The target was a pyridoxamine 5'-phosphate oxidase family protein.

Target sequence: MEDHARELLSRPIVGQLGYMGMDGYPKVNPTWFLFTDGEIQVASPPNAFKSRSLRLNPRAVLTVSTLEYPHKIASASGTVSVEVLEEKRRVEFVERVASRYLTPEQTRDYIAGWIKGGSPGDGDLLRLRIERMRFTDTGS

Starting minibinder sequence: SIREILEDLYEIYLSEVEESKSGAPDLHRFTRSDFETFVRTFARLSGLSVDEARRLFEAYVAYMESQ

This is the structural model for those sequences.
């Protein structure tokens, strides 16, 4: 049921972002993500391979699964738009996403460590418009 | 052109190598297997064989690093 998939996507589980690489091979990228407003949002480094690949072939899937048996699995498939995430908004977005997975103290340390290496600059925002959801519970 | 494709892919490659050093926000780290991804991408976009693409991409990377 779609409601079960939405519930699982709302949990702080590392996502596996699947897309078709420019080299013609499918790619799977473990990533943090935000599930909001019927879409999945992923921050990407500026001018990244996955950003370029998704501009050429925008179909993608994000999957989460639970570690403990019986496993629950949710997948969201659709098309990705790539937009520029200006530096200030990039930092805000990355902090918001990190806070899903980390404590407030860990989030502060993560952001500080990231920007310590210099200004992060602009980046990319990958917005997966969800066209199909699937849910599996291996215990049913 | 082949040169334009090479230059474009090199810029993406370089950006990812440098971003990987900075603790990029996604969980992917740049690896040696990622180099082969760029070689295969170059081959696919340019029409070269993978072996030809590898030779040219490797030579270009070495040349740019010597600048």
């Amino acid at each position: 049921m779609e409601d079960h998939a939405r519930e699982l996507l709302s949990r702080p589980i590392v996502g596996q972002l699947g897309y078709m690489g420019m080299d013609g091979y499918p790619k799977v990228n473990p990533t943090w993500f935000l599930f909001t407003d019927g879409e999945i949002q992923v921050a990407s480094p500026p001018n990244a391979f996955k950003s370029r690949s998704l501009r050429l072939n925008p179909r993608a899937v994000l999957t989460v699964s639970t570690l403990e048996y019986p496993h629950k699995i949710a997948s969201a498939s659709g098309t990705v738009s790539v937009e520029v995430l200006e530096e200030k908004r990039r930092v805000e977005f990355v902090e918001r996403v990190a806070s899903r997975y980390l404590t407030p103290e860990q989030t502060r340390d993560y952001i500080a460590g990231w920007i310590k290496g210099g200004s992060p600059g602009d980046g990319d925002l990958l917005r997966l418009r969800i066209e199909r959801m699937r849910f599996t519970d291996t215990g049913s | 052109s082949i040169r334009e494709i090479l230059e474009d892919l090199y810029e993406i490659y370089l950006s990812e190598v440098e971003e990987s050093k900075s603790g990029a926000p996604d969980l992917h780290r740049f690896t040696r297997s990622d180099f082969e991804t760029f070689v295969r991408t170059f081959a696919r976009l340019s029409g070269l064989s993978v072996d030809e693409a590898r030779r040219l991409f490797e030579a270009y990377v070495a040349y740019m690093e010597s600048q």

No experiment stands behind these structures or binding outcomes; all are computed predictions.

The binder with Glu16 to Tyr, Pro25 to Ile, Arg40 to Gln and Arg44 to Ile was predicted to fall far short of its parent, the starting design. The original residues had made hydrogen bonds to the target's Phe49 backbone and Tyr110, plus a salt bridge and packing at its Asp23. The mutant could not be placed reliably on the target, and no single replacement could be blamed.

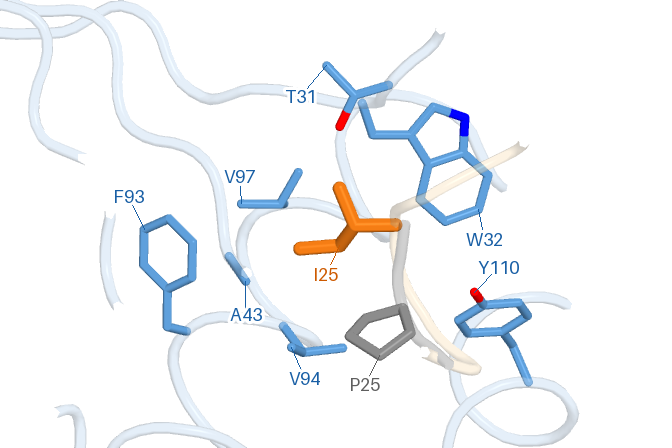
Pro25 to Ile near target Trp32, Val94 and Tyr110, with the old side chain gray, the new one orange and target residues blue. In every panel, a dashed line is a polar contact in that particular model; only those that persist from model to model count as bonds in the text.

With Thr41 to Ala, in the binder's second helix, predicted affinity rose sharply, and this mutant became the parent. Threonine had lain against the target's Met22, Asp23 and Phe49; alanine kept the first two. Contacts shifted elsewhere too, with binder Leu9 reaching target Met22, so the smaller, nonpolar side chain may have let the helices settle differently.

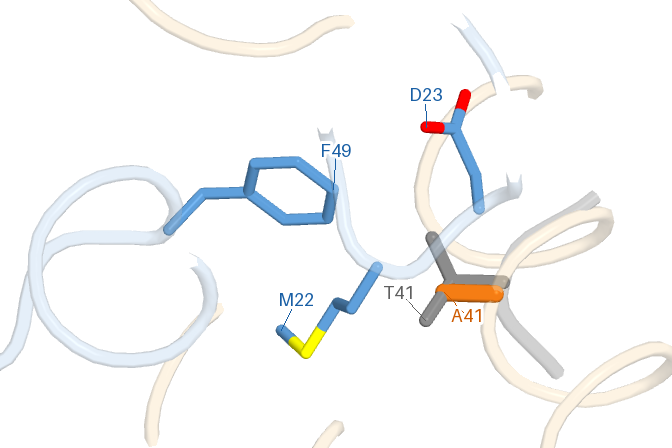
Thr41 to Ala beside target Met22, Asp23 and Phe49.

Ala41 to Ser was a probable impairment, and a large one. Where alanine had rested on the target's Met22 and Asp23, serine left the binder without a convincing bound position. Since threonine and serine both fared much worse than alanine, the hydroxyl seemed a likelier problem than size alone.

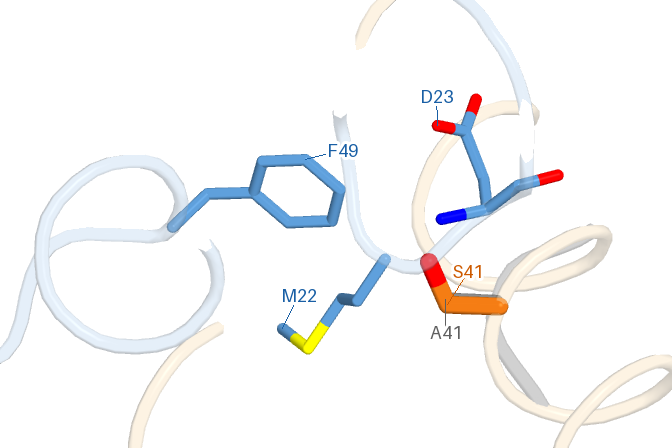
Ala41 to Ser, overlaid on the parent's pose, with target Met22, Asp23 and Phe49.

The takeaway for Thr31 to Gln, in the binder's loop, was that predicted binding held about steady. Threonine had touched the target's Asn29 and Pro30, whereas glutamine found no lasting partner. Either that packing mattered little, or a regained salt bridge from binder Asp26 to target Lys50 compensated. The parent kept threonine.

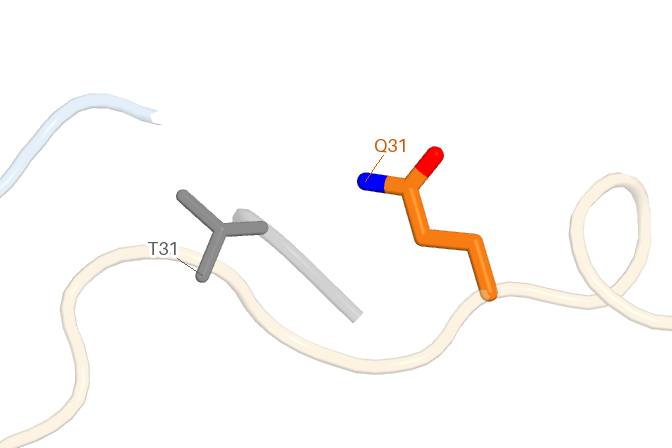
Thr31 to Gln, with the parent overlaid on the mutant's pose and no target residue near enough to draw.

It seemed that Leu9 to Phe, in the binder's first helix, left computed affinity lower. Both side chains met the target's Met22, so the ring gained no new partner, while a backbone hydrogen bond between binder Glu11 and target Asn47 disappeared. The extra bulk may have nudged the helix.

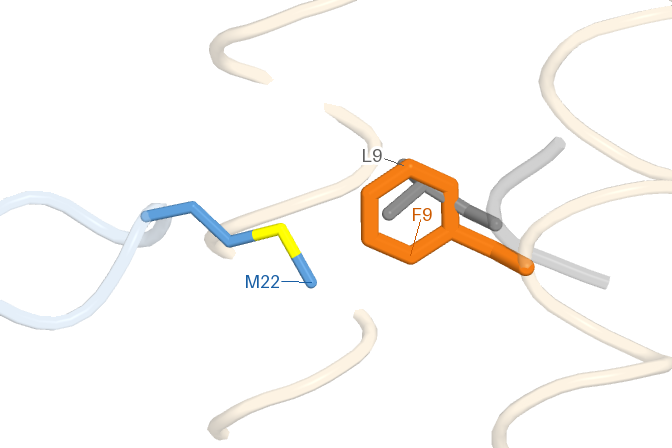
Leu9 to Phe beside target Met22.

The binder with Leu45 to Phe was predicted to outbind the parent, and took its place. Leucine, on the second helix, had only grazed the target's Met22 and Leu56, whereas phenylalanine packed against both. Covering this hydrophobic patch apparently outweighed the loss of the contacts that binder Leu9 and Ala41 had made with that methionine. Binder Thr37 also regained a hydrogen bond to target Lys27.

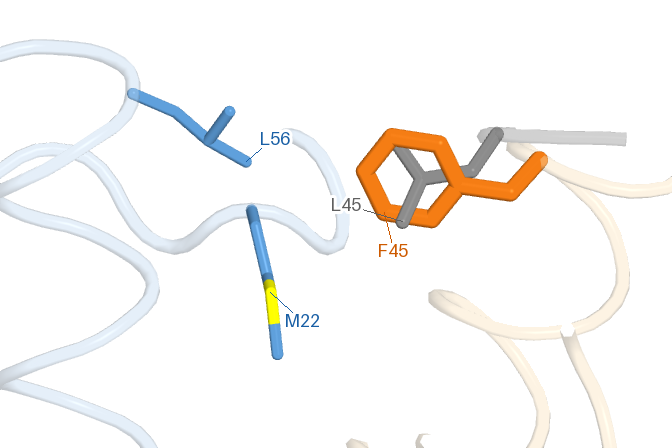
Leu45 to Phe with target Met22 and Leu56.

Under Asp8 to Asn, the binder's modelled affinity moved downward. This first-helix aspartate had formed a salt bridge with the target's Arg52, and asparagine held no consistent contact. As the two are nearly the same size, the charge was probably what counted.

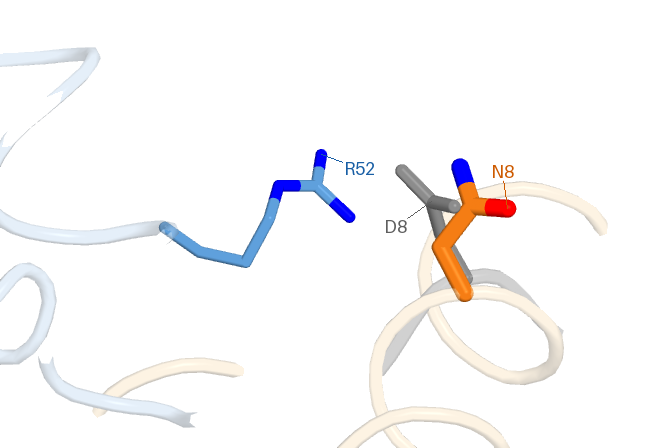
Asp8 to Asn near target Arg52.

Ser15 to Asn, Glu16 to Gln, Leu27 to Gly and Arg40 to His together amounted to a severe predicted impairment. The first two preserved hydrogen bonds to the target backbone at Pro46 and Phe49. Glycine, however, gave up the loop's packing against target Thr31 and Trp32, and histidine lost the salt bridge to target Asp23 and scarcely reached Tyr25. Those losses were the likelier causes, though neither was tested alone.

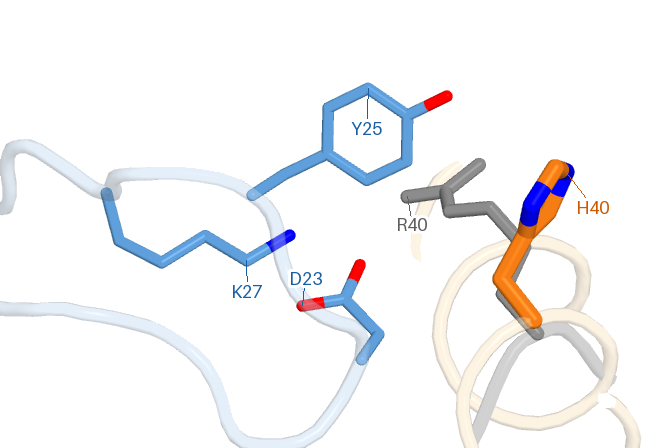
Arg40 to His with target Asp23, Tyr25 and Lys27.

For Ser15 to Val, Gly23 to Asn, Thr31 to Ser and Arg44 to Trp, the upshot was that predicted binding deteriorated badly. Valine traded a hydrogen bond to the target's Pro46 backbone for contact with Ala48. Tryptophan merely brushed target Met22, where arginine had bonded to the backbone and leaned on Asp23. Binder Asn23 stayed peripheral, Ser31 let go of target Asn29, and binder Glu19 lost its salt bridge to target Arg90. The polar losses may have added up.

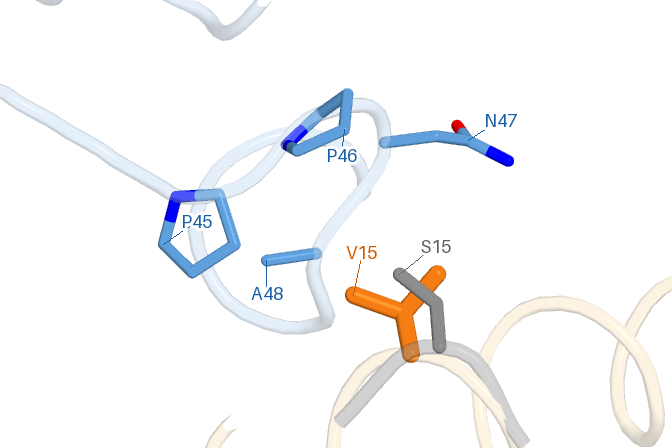
Ser15 to Val beside target Pro45, Pro46, Asn47 and Ala48.

Phe45 to Arg appeared to leave computed affinity far lower. The ring's packing against the target's Met22 and Leu56 vanished, and a positive charge now sat near its Arg52, presumably repelling it. Taken with the leucine result, this suggested a site suited to a large hydrophobic group.

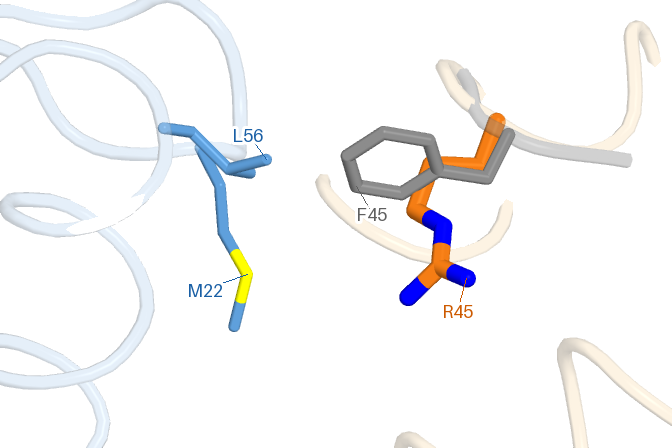
Phe45 to Arg with target Met22 and Leu56.

The binder with Thr37 to Ser roughly matched the parent in predicted binding and was not carried forward. On the second helix, serine kept the hydrogen bond to target Lys27 and the contact with Phe49, and hydrogen-bonded to Asp23 where threonine had packed. The methyl group looked dispensable.

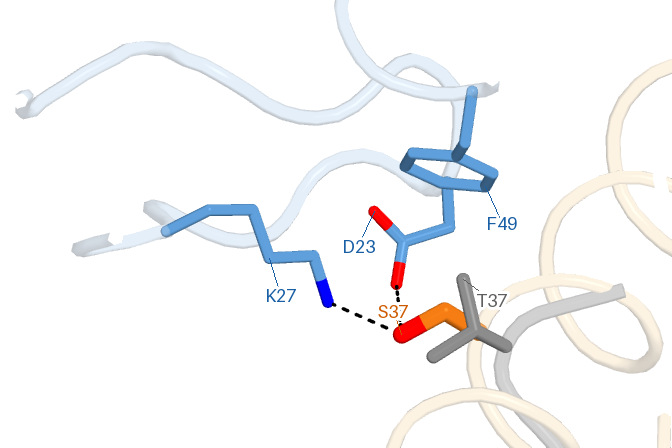
Thr37 to Ser among target Asp23, Lys27 and Phe49.

With Glu19 to Asp, on the first helix, expected affinity hardly moved, and the parent stood. The shorter acid still lay against the target's Pro45 and paired with its Arg90, so either length seemed to serve.

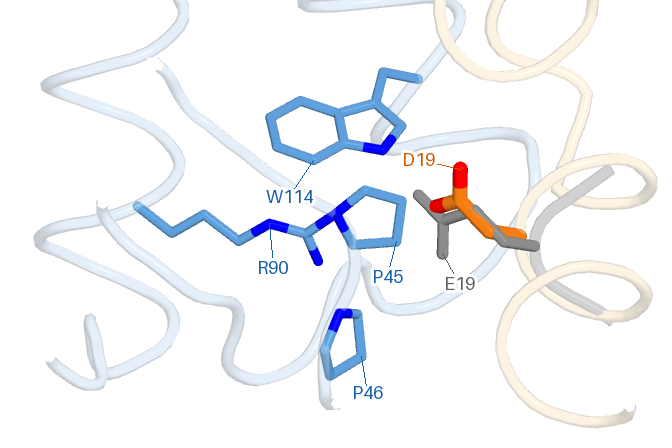
Glu19 to Asp with target Pro45, Pro46, Arg90 and Trp114.

Glu19 to Lys came out as a probable impairment. Lysine kept neither the packing against target Pro45 nor the salt bridge to Arg90, whose charge it shared. Alongside the aspartate mutant, this pointed to negative charge as the useful feature.

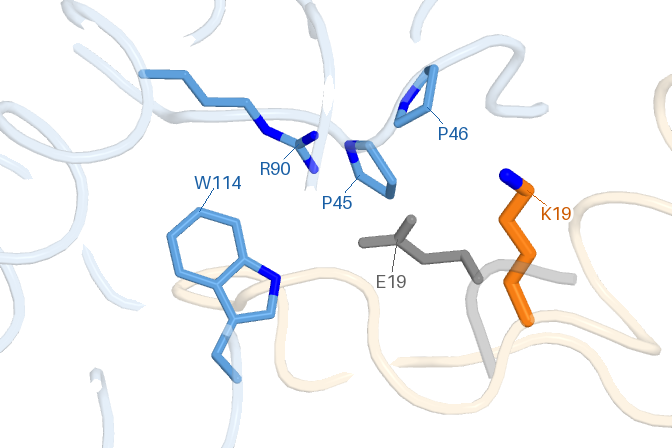
Glu19 to Lys with target Pro45, Pro46, Arg90 and Trp114.

The verdict on Pro25 to Leu was that modelled binding deteriorated steeply. This loop proline had rested against the target's Tyr110 and Trp114; leucine instead met Trp32, Val94 and Val97, with a backbone hydrogen bond to Tyr110. Those contacts did not explain the drop, though proline's rigidity may have helped shape the loop.

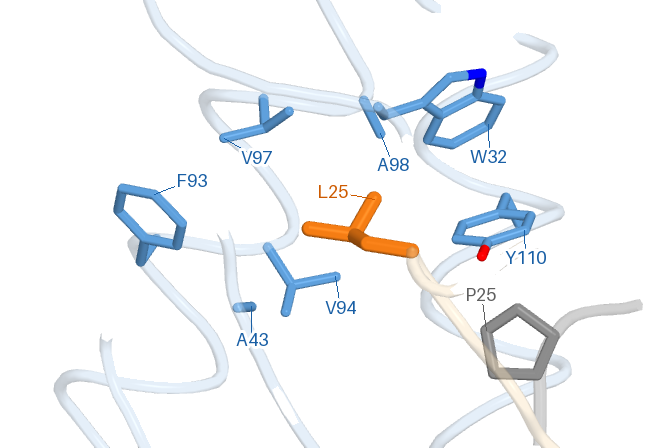
Pro25 to Leu, with the parent overlaid on the mutant's pose, among target Trp32, Val94, Val97 and Tyr110.

Ser22 to Val seemed to leave predicted affinity lower. Serine had skimmed the target's Trp114 and Gly117, and valine skimmed only Trp114, so the contacts offered little explanation. A beta-branched residue may have sat poorly at the end of the binder's first helix.

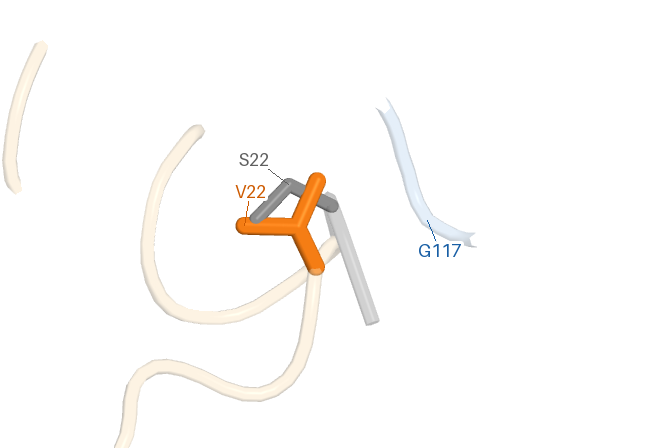
Ser22 to Val near target Gly117.

The binder with Asp8 to Glu, Glu16 to Asp, Ala24 to Gly and Thr37 to Ser was predicted to outbind the parent, and all four replacements were kept. Glu8 preserved the salt bridge to target Arg52. Asp16 retained the hydrogen bond to the target's Phe49 backbone and added packing against Ala48 and Phe49. Gly24 and its neighbor Gly23 both gained backbone hydrogen bonds to target Tyr110, perhaps because glycine allowed the loop a new turn. Ser37 again bonded to target Asp23 and Lys27, but had been neutral alone, and no single replacement could be credited.

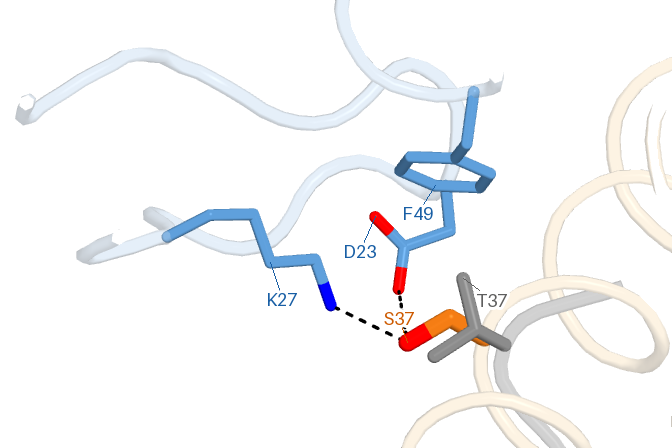
Thr37 to Ser, one of the four replacements, with target Asp23, Lys27 and Phe49.

That mutant, which also carried Thr41 to Ala and Leu45 to Phe, was the best overall. Its interface was modelled with confidence, and it was predicted to bind far better than the starting design.

Final sequence: SIREILEELYEIYLSDVEESKSGGPDLHRFTRSDFESFVRAFARFSGLSVDEARRLFEAYVAYMESQ

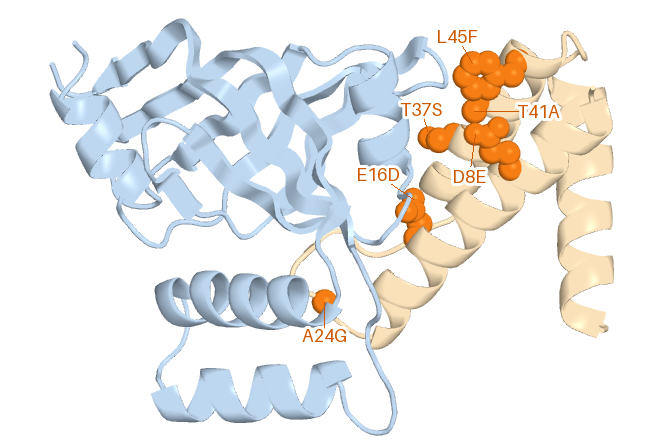
The whole final complex, with the target pale blue, the binder pale orange and side chains that differ from the start as orange spheres.

On the binder's second helix, the predictions favored a small nonpolar residue at 41 and an aromatic ring at 45, against the target's Met22 and Leu56. On the first helix, they favored acids at 8 and 19, facing target Arg52 and Arg90, with charge apparently mattering more than length. Either serine or threonine served at 37, beside target Lys27, and proline was preferred at loop position 25. Binder Ser15, Asp16, Gly24, Leu27, Arg40 and Arg44 also contributed contacts, but were tested only in combination, while Ile12 and Phe38, both against target Phe49, were never varied. The predictions argued against a hydroxyl at binder position 41, positive charge at 19 or 45, a neutral amide at 8, and bulkier replacements at 9, 22 and 25.